# A Nanobody on Cytochrome c, One Replacement at a Time

## The target and its site

The target was cytochrome c from Alteromonas, a member of a family of small heme proteins that carry electrons. The binder was a nanobody, a single antibody domain that usually makes contact through three loops, CDR1, CDR2 and CDR3. Every structure and every binding outcome described here was computed from models of the two proteins together; none was measured.

Target sequence: MEIASSPAQPVEVTLAKSLTVNPRDVLTRYGCQGCHQVQGAGGTLGPSLDNVISEKGRAFFLRKVKEPQFNNSSSTMPQMPITDDELEALAEFLSSI

Starting nanobody sequence: QVQLVESGGGLVQAGGSLRLSCAASGRSLIFYDTGWFRQAPGKEREIVGAILINGGRIYYADSVRGRVTISRDYAQNTVYLQMNSLKPEDTAVYYCAAQDDLGGDSVFRAETVDYWGQGTQVTVSS

Modelled complex:
């Protein structure tokens, strides 16, 4: 890990935020579990999402949801009108499970 | 791929506040670590703070900690730097910076930045 500056230590302090998005509502709103299992619940047409972040990385997951065909032009995963705030919340949730 | 344009700089009295904006175009900021650097006359460019994509971590340099807040608005594709309790030593050109996700060990450094804005001047008078 590269240190940002010799004299500075990172401080992970975040002040008040705008809206807080509930990631389980995101899963329901976009029907993700129609094709994917999350913690043992959901369909099996696509891979389980439980390990997608640990196995493929956050950047891959984010891009796959926004650009489903970027890694496979024949992908049948639909492109959804998910917002970036919703997608960030979903990625954080999937990282924690 | 991403283009960054800063705004909001200007002249302000010591103790005052400014909010800098960095509007991004070409690609969503969700894909980048982003942050702010500054360069005072005769000094090296130094980090002010950053928002890292990995875990959503936010960093601030010790010299500004407690006085600045970095935030991000995905709908506007914009990163902000709110600066409060400004001091004459905060006088500098402030640069927005972005880098592609480098993986878990990377921290935001000038050498790893892929995209820079043009800079906006902040001048703090006594």
């Amino acid at each position: 890990m590269e240190i940002a500056s010799s004299p500075a230590q990172p401080v992970e302090v975040t002040l008040a935020k705008s809206l807080t998005v509930n990631p389980r509502d995101v899963l329901t709103r976009y029907g993700c579990q129609g094709c994917h299992q999350v913690q043992g619940a959901g369909g099996t047409l696509g891979p389980s999402l439980d390990n997608v972040i640990s196995e493929k990385g956050r950047a891959f997951f984010l891009r796959k949801v926004k650009e489903p065909q970027f890694n496979n032009s024949s992908s049948t995963m639909p492109q959804m009108p998910i917002t970036d705030d919703e997608l960030e919340a979903l990625a954080e949730f999937l990282s924690s499970i | 791929q991403v283009q960054l344009v800063e705004s909001g700089g200007g002249l302000v009295q010591a103790g005052g506040s400014l909010r800098l904006s960095c509007a991004a175009s070409g690609r969503s900021l969700i894909f980048y670590d982003t942050g702010w650097f500054r360069q005072a006359p005769g000094k090296e460019r130094e980090i002010v703070g950053a928002i890292l994509i990995n875990g959503g971590r936010i960093y601030y340099a010790d010299s500004v900690r407690g006085r600045v807040t970095i935030s991000r608005d995905y709908a506007q594709n914009t990163v902000y730097l709110q600066m409060n309790s400004l001091k004459p030593e905060d006088t500098a050109v402030y640069y927005c910076a972005a880098q592609d996700d480098l993986g878990g060990d990377s921290v935001f450094r000038a050498e790893t930045v892929d995209y820079w804005g043009q800079g906006t001047q902040v001048t703090v008078s006594s």

Residues were numbered sequentially along each chain, not by an antibody scheme. The site on the target mixed greasy and charged surface. Leu62 and Leu87 offered hydrophobic patches, Arg58, Arg63 and Lys66 carried positive charge, and Asp84, Asp85 and Glu88 carried negative charge.

In the starting model, the binder's CDR1 did much of the work. Its Ile30 rested against target Leu62, Asp84 and Leu87, its Phe31 covered Leu62, Arg63 and Lys66, and its Ser28 hydrogen-bonded to Asp84. In CDR2, Ile53 lay against Arg58 and Leu62, and Arg57 formed a salt bridge with Glu12. Framework residues Arg72 and Tyr74 both reached Glu88. CDR3 contributed little. This was the first working design.

## Isoleucine 30 to leucine

The first mutant changed isoleucine 30 to leucine, in CDR1. Binding to the target was examined by modeling, and the predicted result was a loss relative to the working design, which was kept. Ile30 had nestled against target Leu62, Asp84 and Leu87; for Leu30 the model gave no placement that could be trusted. Leucine is as greasy and as large as isoleucine but branches differently, so the site may be sensitive to side-chain shape here.

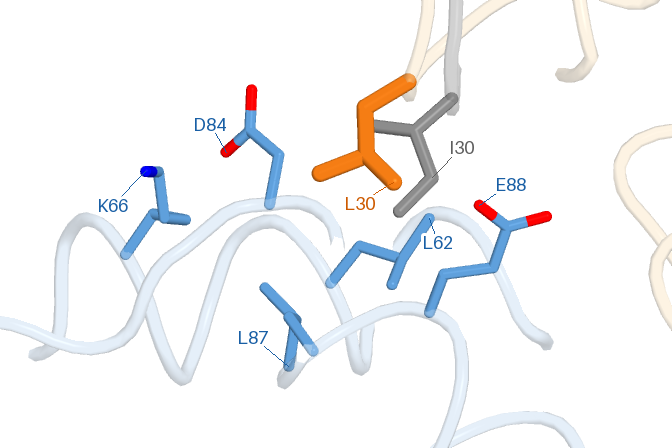
Isoleucine 30 to leucine, with the old side chain in gray, the new one in orange and target residues Leu62, Lys66, Asp84, Leu87 and Glu88 in blue. In every panel, a dashed line is a polar contact in that particular model; the text follows the consensus of the predictions, so the two can differ.

## Aspartate 101 to tryptophan and aspartate 105 to lysine

This mutant made two replacements in CDR3, aspartate 101 to tryptophan and aspartate 105 to lysine. With both, the binder was expected to bind less tightly, and the working design stood. Asp101 had only grazed target Ala59, and Asp105 had no lasting contact. Neither new side chain was placed reliably. Tryptophan's bulk may have been hard to fit, but the pair was tested together, so the loss cannot be assigned to either.

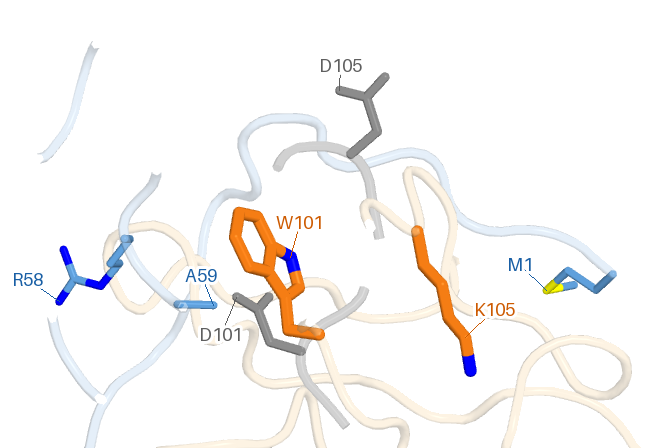
Aspartate 101 to tryptophan and aspartate 105 to lysine, shown with target residues Met1, Arg58 and Ala59.

## Serine 28 to arginine and alanine 110 to histidine

Here serine 28 in CDR1 became arginine and alanine 110 in CDR3 became histidine. Together they likely made a tighter binder than the working design, by prediction, and both were carried forward. Ser28 had hydrogen-bonded to target Asp84; Arg28 formed a salt bridge with it. Residue 110 had no steady contact before or after. The binder also shifted, and Arg57 and Arg65 lost their packing on target Glu12 and Val11. Pairing opposite charges at Asp84 is a plausible source of the gain, though the two replacements were never separated.

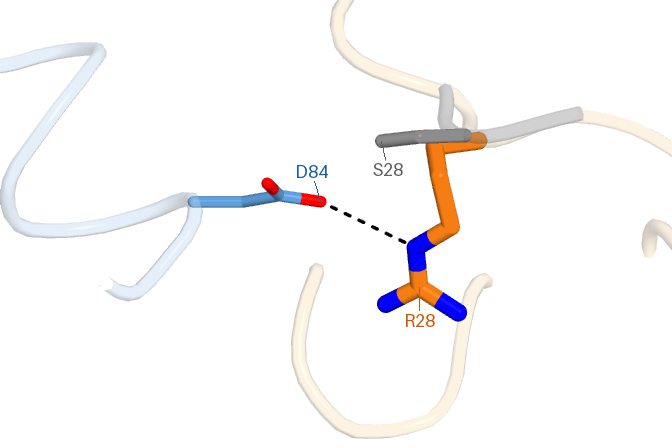
Serine 28 to arginine, shown with target residue Asp84.

## Phenylalanine 31 to histidine and leucine 52 to asparagine

The next mutant replaced phenylalanine 31 in CDR1 with histidine and leucine 52 in CDR2 with asparagine. The predicted affinity showed a large loss, so neither was kept. Phe31 had covered target Leu62, Arg63 and Lys66, whereas Leu52 had no steady contact with the target. The new side chains could not be placed with confidence. Histidine is more polar than phenylalanine and may suit the surface around Leu62 poorly, but the change at 52 could also have contributed.

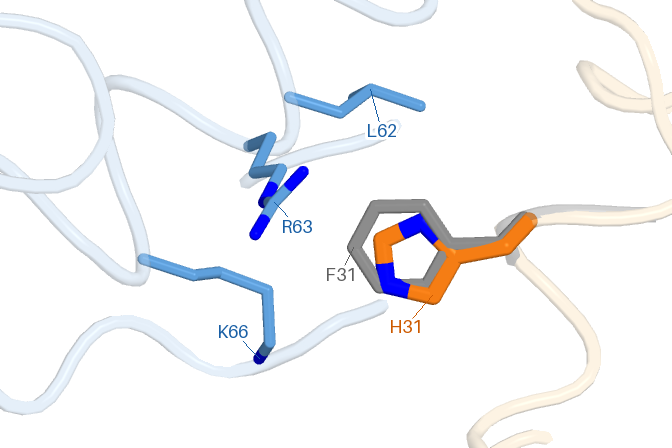
Phenylalanine 31 to histidine, laid onto the earlier design's pose, with target residues Leu62, Arg63 and Lys66.

## Phenylalanine 31 to glycine

This mutant changed only phenylalanine 31, to glycine. Modeled binding to the target again came out as a large loss against the working design, which remained in place. Glycine has no side chain, so it could not replace the cover that Phe31 had given target Leu62, Arg63 and Lys66, and the model found no dependable arrangement for it. Because this was a single replacement, the predicted loss belongs to position 31, probably through the missing hydrophobic surface.

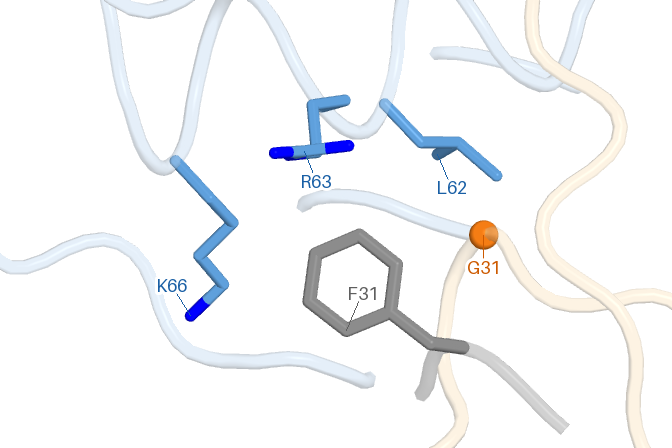
Phenylalanine 31 to glycine, shown with target residues Leu62, Arg63 and Lys66.

## Isoleucine 30 to leucine and threonine 34 to valine

Isoleucine 30 to leucine was tried again on the newer working design, now with threonine 34 to valine, also in CDR1. With the pair, the binder was expected to bind less tightly, and the design was left unchanged. Ile30 now touched target Glu88 as well as Leu62, Asp84 and Leu87, while Thr34 had no steady contact. Neither replacement gained a trustworthy position. The result agreed with the earlier leucine mutant, and again the different branching may matter, although valine 34 could have played a part.

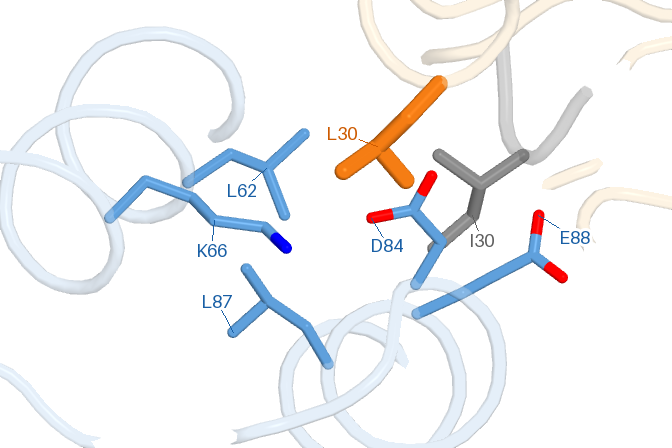
Isoleucine 30 to leucine, shown with target residues Leu62, Lys66, Asp84, Leu87 and Glu88.

## Isoleucine 30 to valine and asparagine 54 to serine

This mutant shortened two side chains, isoleucine 30 to valine in CDR1 and asparagine 54 to serine in CDR2. The pair likely made a much looser binder than the working design, by prediction, and was dropped. Ile30 had its four target neighbors, Leu62, Asp84, Leu87 and Glu88; Asn54 only brushed Arg58. The new contacts were not modeled reliably. Valine is smaller than isoleucine and may have filled the site less well, but serine 54 was changed alongside it.

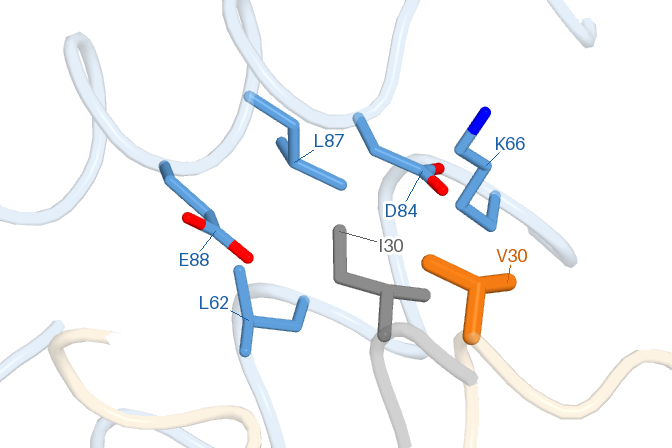
Isoleucine 30 to valine, shown with target residues Leu62, Lys66, Asp84, Leu87 and Glu88.

## Phenylalanine 31 to leucine

Position 31 was visited again, this time with leucine as the only replacement. The predicted affinity showed a gain, and leucine 31 joined the working design. Leu31 kept the same target neighbors as Phe31: Leu62, Arg63 and Lys66. The binder shifted, giving Arg27 a salt bridge with target Glu67 and bringing Ile53 against Ala59. In exchange, Arg72 lost its salt bridge with Glu88, and Arg28 came near the like-charged Lys66. The likely lesson is that this spot needs a greasy side chain but not an aromatic ring.

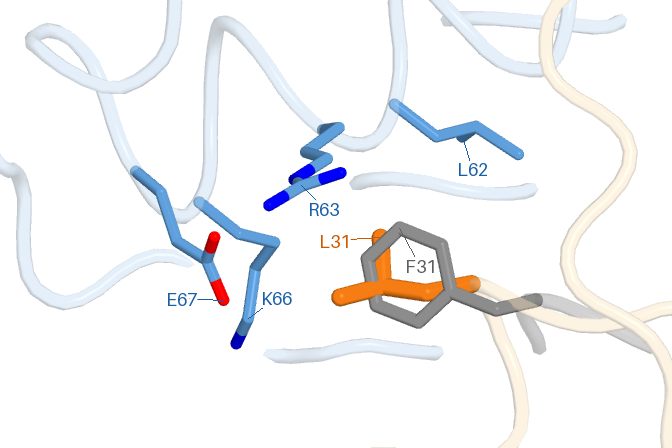
Phenylalanine 31 to leucine, shown with target residues Leu62, Arg63, Lys66 and Glu67.

## Glycine 56 to glutamate and tyrosine 59 to isoleucine

Two CDR2 replacements came next, glycine 56 to glutamate and tyrosine 59 to isoleucine. Modeled binding to the target showed a large loss relative to the working design, which was retained. Gly56 had just touched target Arg58, and Tyr59 had no steady contact in this design. Neither new side chain was placed convincingly. The contacts do not explain the loss; by charge alone, a glutamate near Arg58 might have been expected to help.

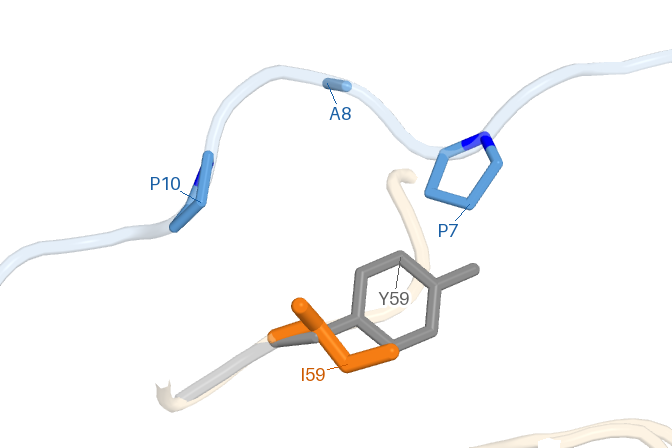
Tyrosine 59 to isoleucine, laid onto the earlier design's pose, with target residues Pro7, Ala8 and Pro10.

## Glycine 56 to arginine

This mutant changed glycine 56 alone, to arginine. The binder was expected to bind just as tightly, and the replacement was not carried forward. Arg56 made far more contact than glycine had, with salt bridges to target Glu88 and Glu92 and packing on Arg58, and the pose shifted. It also sat near the like charge of Arg58. That repulsion may have offset the new attractions.

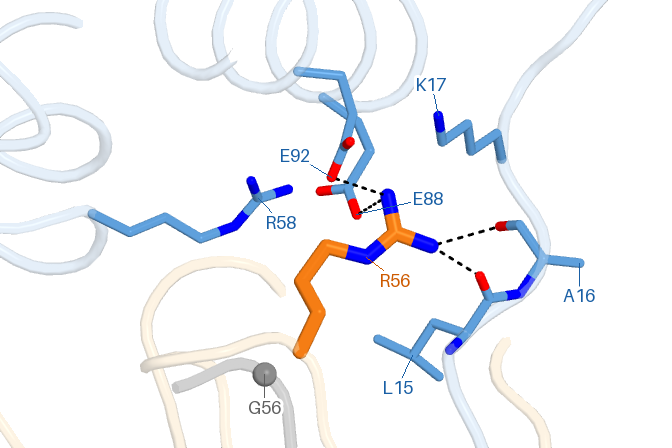
Glycine 56 to arginine, shown with target residues Leu15, Ala16, Lys17, Arg58, Glu88 and Glu92.

## Isoleucine 53 to valine and aspartate 100 to alanine

Here isoleucine 53 in CDR2 became valine and aspartate 100 in CDR3 became alanine. Together they likely made a much looser binder than the working design, by prediction, and were set aside. Asp100 had formed a salt bridge with target Arg63; Ala100 made no steady contact. Val53 still packed on Ala59 and made a hydrogen bond to Arg58 through its own backbone, but no longer packed on Arg58. The pose shifted, costing Asn54 its hydrogen bond to Arg58's backbone and Leu102 its contact with Ala59. Losing the charge pair is a reasonable suspect, though this mutant alone could not prove it.

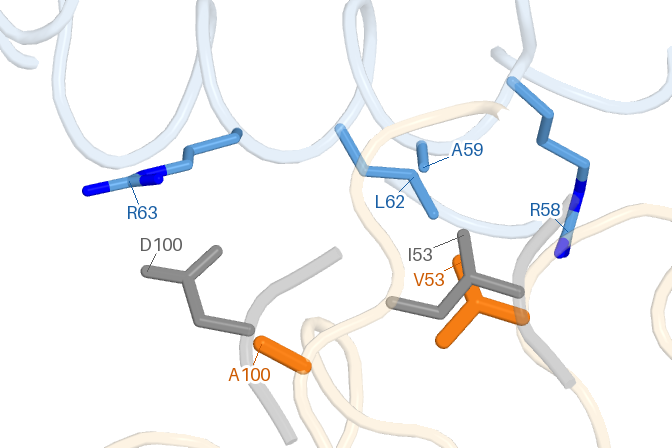
Isoleucine 53 to valine and aspartate 100 to alanine, shown with target residues Arg58, Ala59, Leu62 and Arg63.

## Aspartate 101 to alanine

Aspartate 101, in CDR3, was then replaced by alanine alone. The predicted affinity showed a gain, and alanine 101 was carried forward. The residue itself barely met target Ala59 either way. The difference lay nearby: as the pose shifted, the binder's Leu102 came to pack on target Phe60 and Phe70. Arg28 moved away from the like-charged Lys66, while Tyr74 lost its contact with Asp85. A small, uncharged residue may have let this greasy stretch settle better.

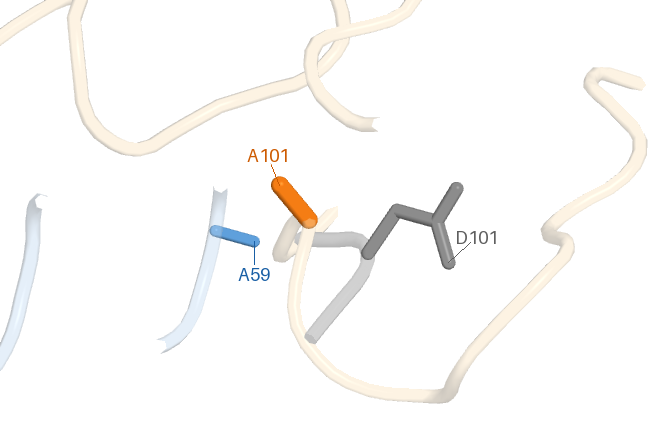
Aspartate 101 to alanine, shown with target residue Ala59.

## Asparagine 54 to glutamate

This mutant changed asparagine 54 in CDR2 to glutamate. Modeled binding to the target was on a par with the working design, which went forward unchanged. Asn54 had hydrogen-bonded to the backbone of target Arg58 and Ala59. Glu54 kept those bonds and added packing on Gly57 and Arg58. Keeping the hydrogen bonds probably explains why the change was tolerated, while the extra contact brought no predicted benefit.

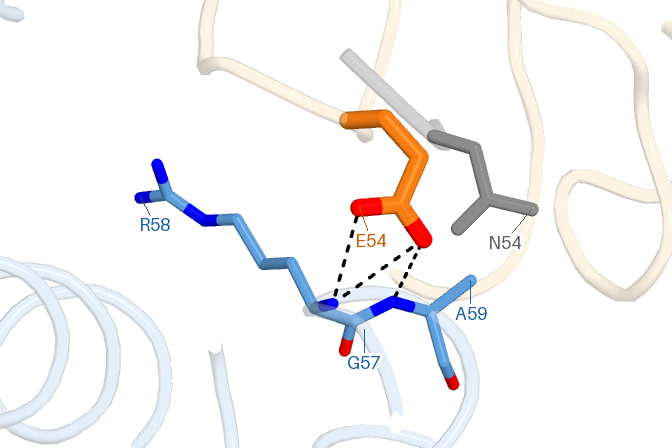
Asparagine 54 to glutamate, shown with target residues Gly57, Arg58 and Ala59.

## Arginine 57 to lysine

Next, arginine 57 in CDR2 became lysine. The binder was expected to bind just as tightly, and the arginine was retained. Arg57 had no steady target contact in this design, whereas Lys57 packed on target Glu12 and formed a salt bridge with it. The swap preserved positive charge, which may be why little changed; the new salt bridge added nothing visible to the prediction.

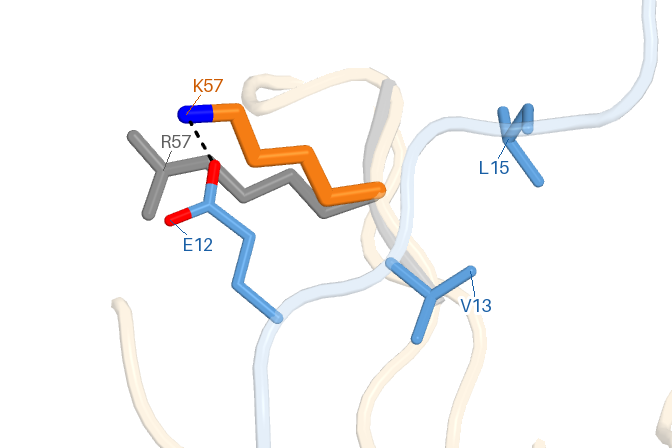
Arginine 57 to lysine, with the old binder laid onto the new pose and target residues Glu12, Val13 and Leu15.

## Isoleucine 53 to valine

Isoleucine 53 to valine returned, now alone. It likely made the binder neither tighter nor looser than the working design, by prediction, and isoleucine stayed. Both side chains packed on target Arg58 and Ala59, so valine's slightly smaller greasy surface was probably enough. Arg28 again came near the like-charged Lys66. This parity cast more suspicion on aspartate 100 to alanine for the earlier double mutant's loss, although the background had changed in between.

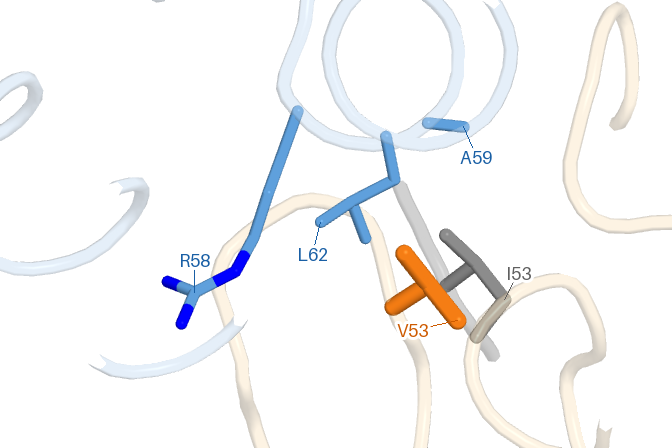
Isoleucine 53 to valine, shown with target residues Arg58, Ala59 and Leu62.

## Alanine 101 to tyrosine

This mutant replaced alanine 101 in CDR3 with tyrosine. The predicted affinity showed a large loss, and alanine was kept. Tyr101 packed on target Ala59 more firmly than alanine had, yet its neighbors suffered. Leu102 lost its contacts with Ala59 and Phe60, Ile53 lost its packing on Arg58, and the binder's Glu111 came near the like-charged Glu2 of the target. The bulky ring probably displaced more useful contacts than it made.

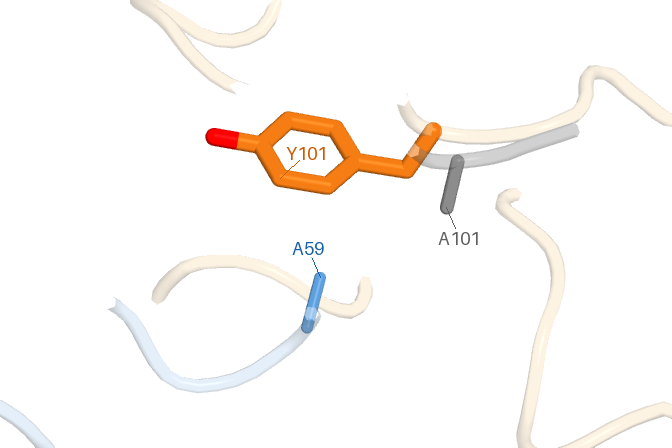
Alanine 101 to tyrosine, shown with target residue Ala59.

## The best design

The overall best was the working design that held arginine 28, leucine 31, alanine 101 and histidine 110. It was predicted to bind far better than the starting nanobody, with moderate confidence in the modeled interface. Whether it truly binds is unknown.

Best design sequence: QVQLVESGGGLVQAGGSLRLSCAASGRRLILYDTGWFRQAPGKEREIVGAILINGGRIYYADSVRGRVTISRDYAQNTVYLQMNSLKPEDTAVYYCAAQDALGGDSVFRHETVDYWGQGTQVTVSS

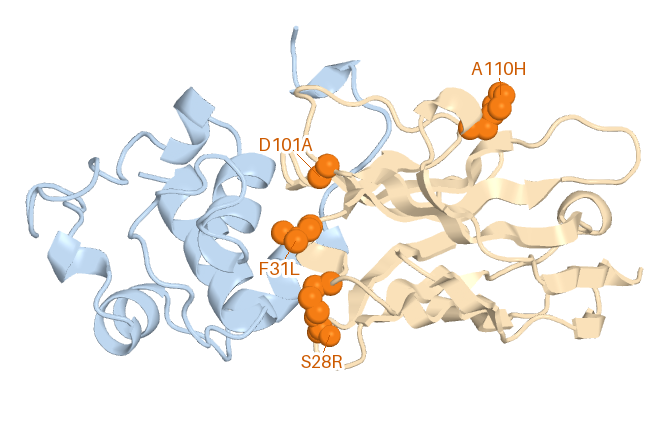
The whole complex of the best design, with the target in pale blue, the binder in pale orange and the side chains that differ from the start as orange spheres.

## What this target wants from a binder

The predictions favored a greasy CDR1 core flanked by well-matched charges. At position 30, isoleucine against target Leu62 and Leu87 was preferred: leucine alone was predicted to be worse, and valine fared badly in a pair. Position 31 wanted a hydrophobic side chain, with leucine favored over phenylalanine. Glycine there was strongly disfavored, as was histidine, though only in combination.

Arginine 28 suited the acidic Asp84, with the caution that it arrived together with histidine 110. Aspartate 100 appeared valuable opposite the basic Arg63, but its removal was tested only alongside another change.

In CDR3, position 101 favored small alanine. Tyrosine was predicted to be much worse, and tryptophan was worse in a pair, so bulk there is best avoided. That restraint seemed to leave room for Leu102 against Ala59, Phe60 and Phe70, though Leu102 itself was never varied.

CDR2 was more forgiving. Isoleucine or valine served at 53, asparagine or glutamate at 54, glycine or arginine at 56, and arginine or lysine at 57, all with similar predicted affinity. The failed pair of glutamate 56 and isoleucine 59 remains unexplained. The broader lesson is that a new contact earned a predicted gain only when it did not cost better ones nearby.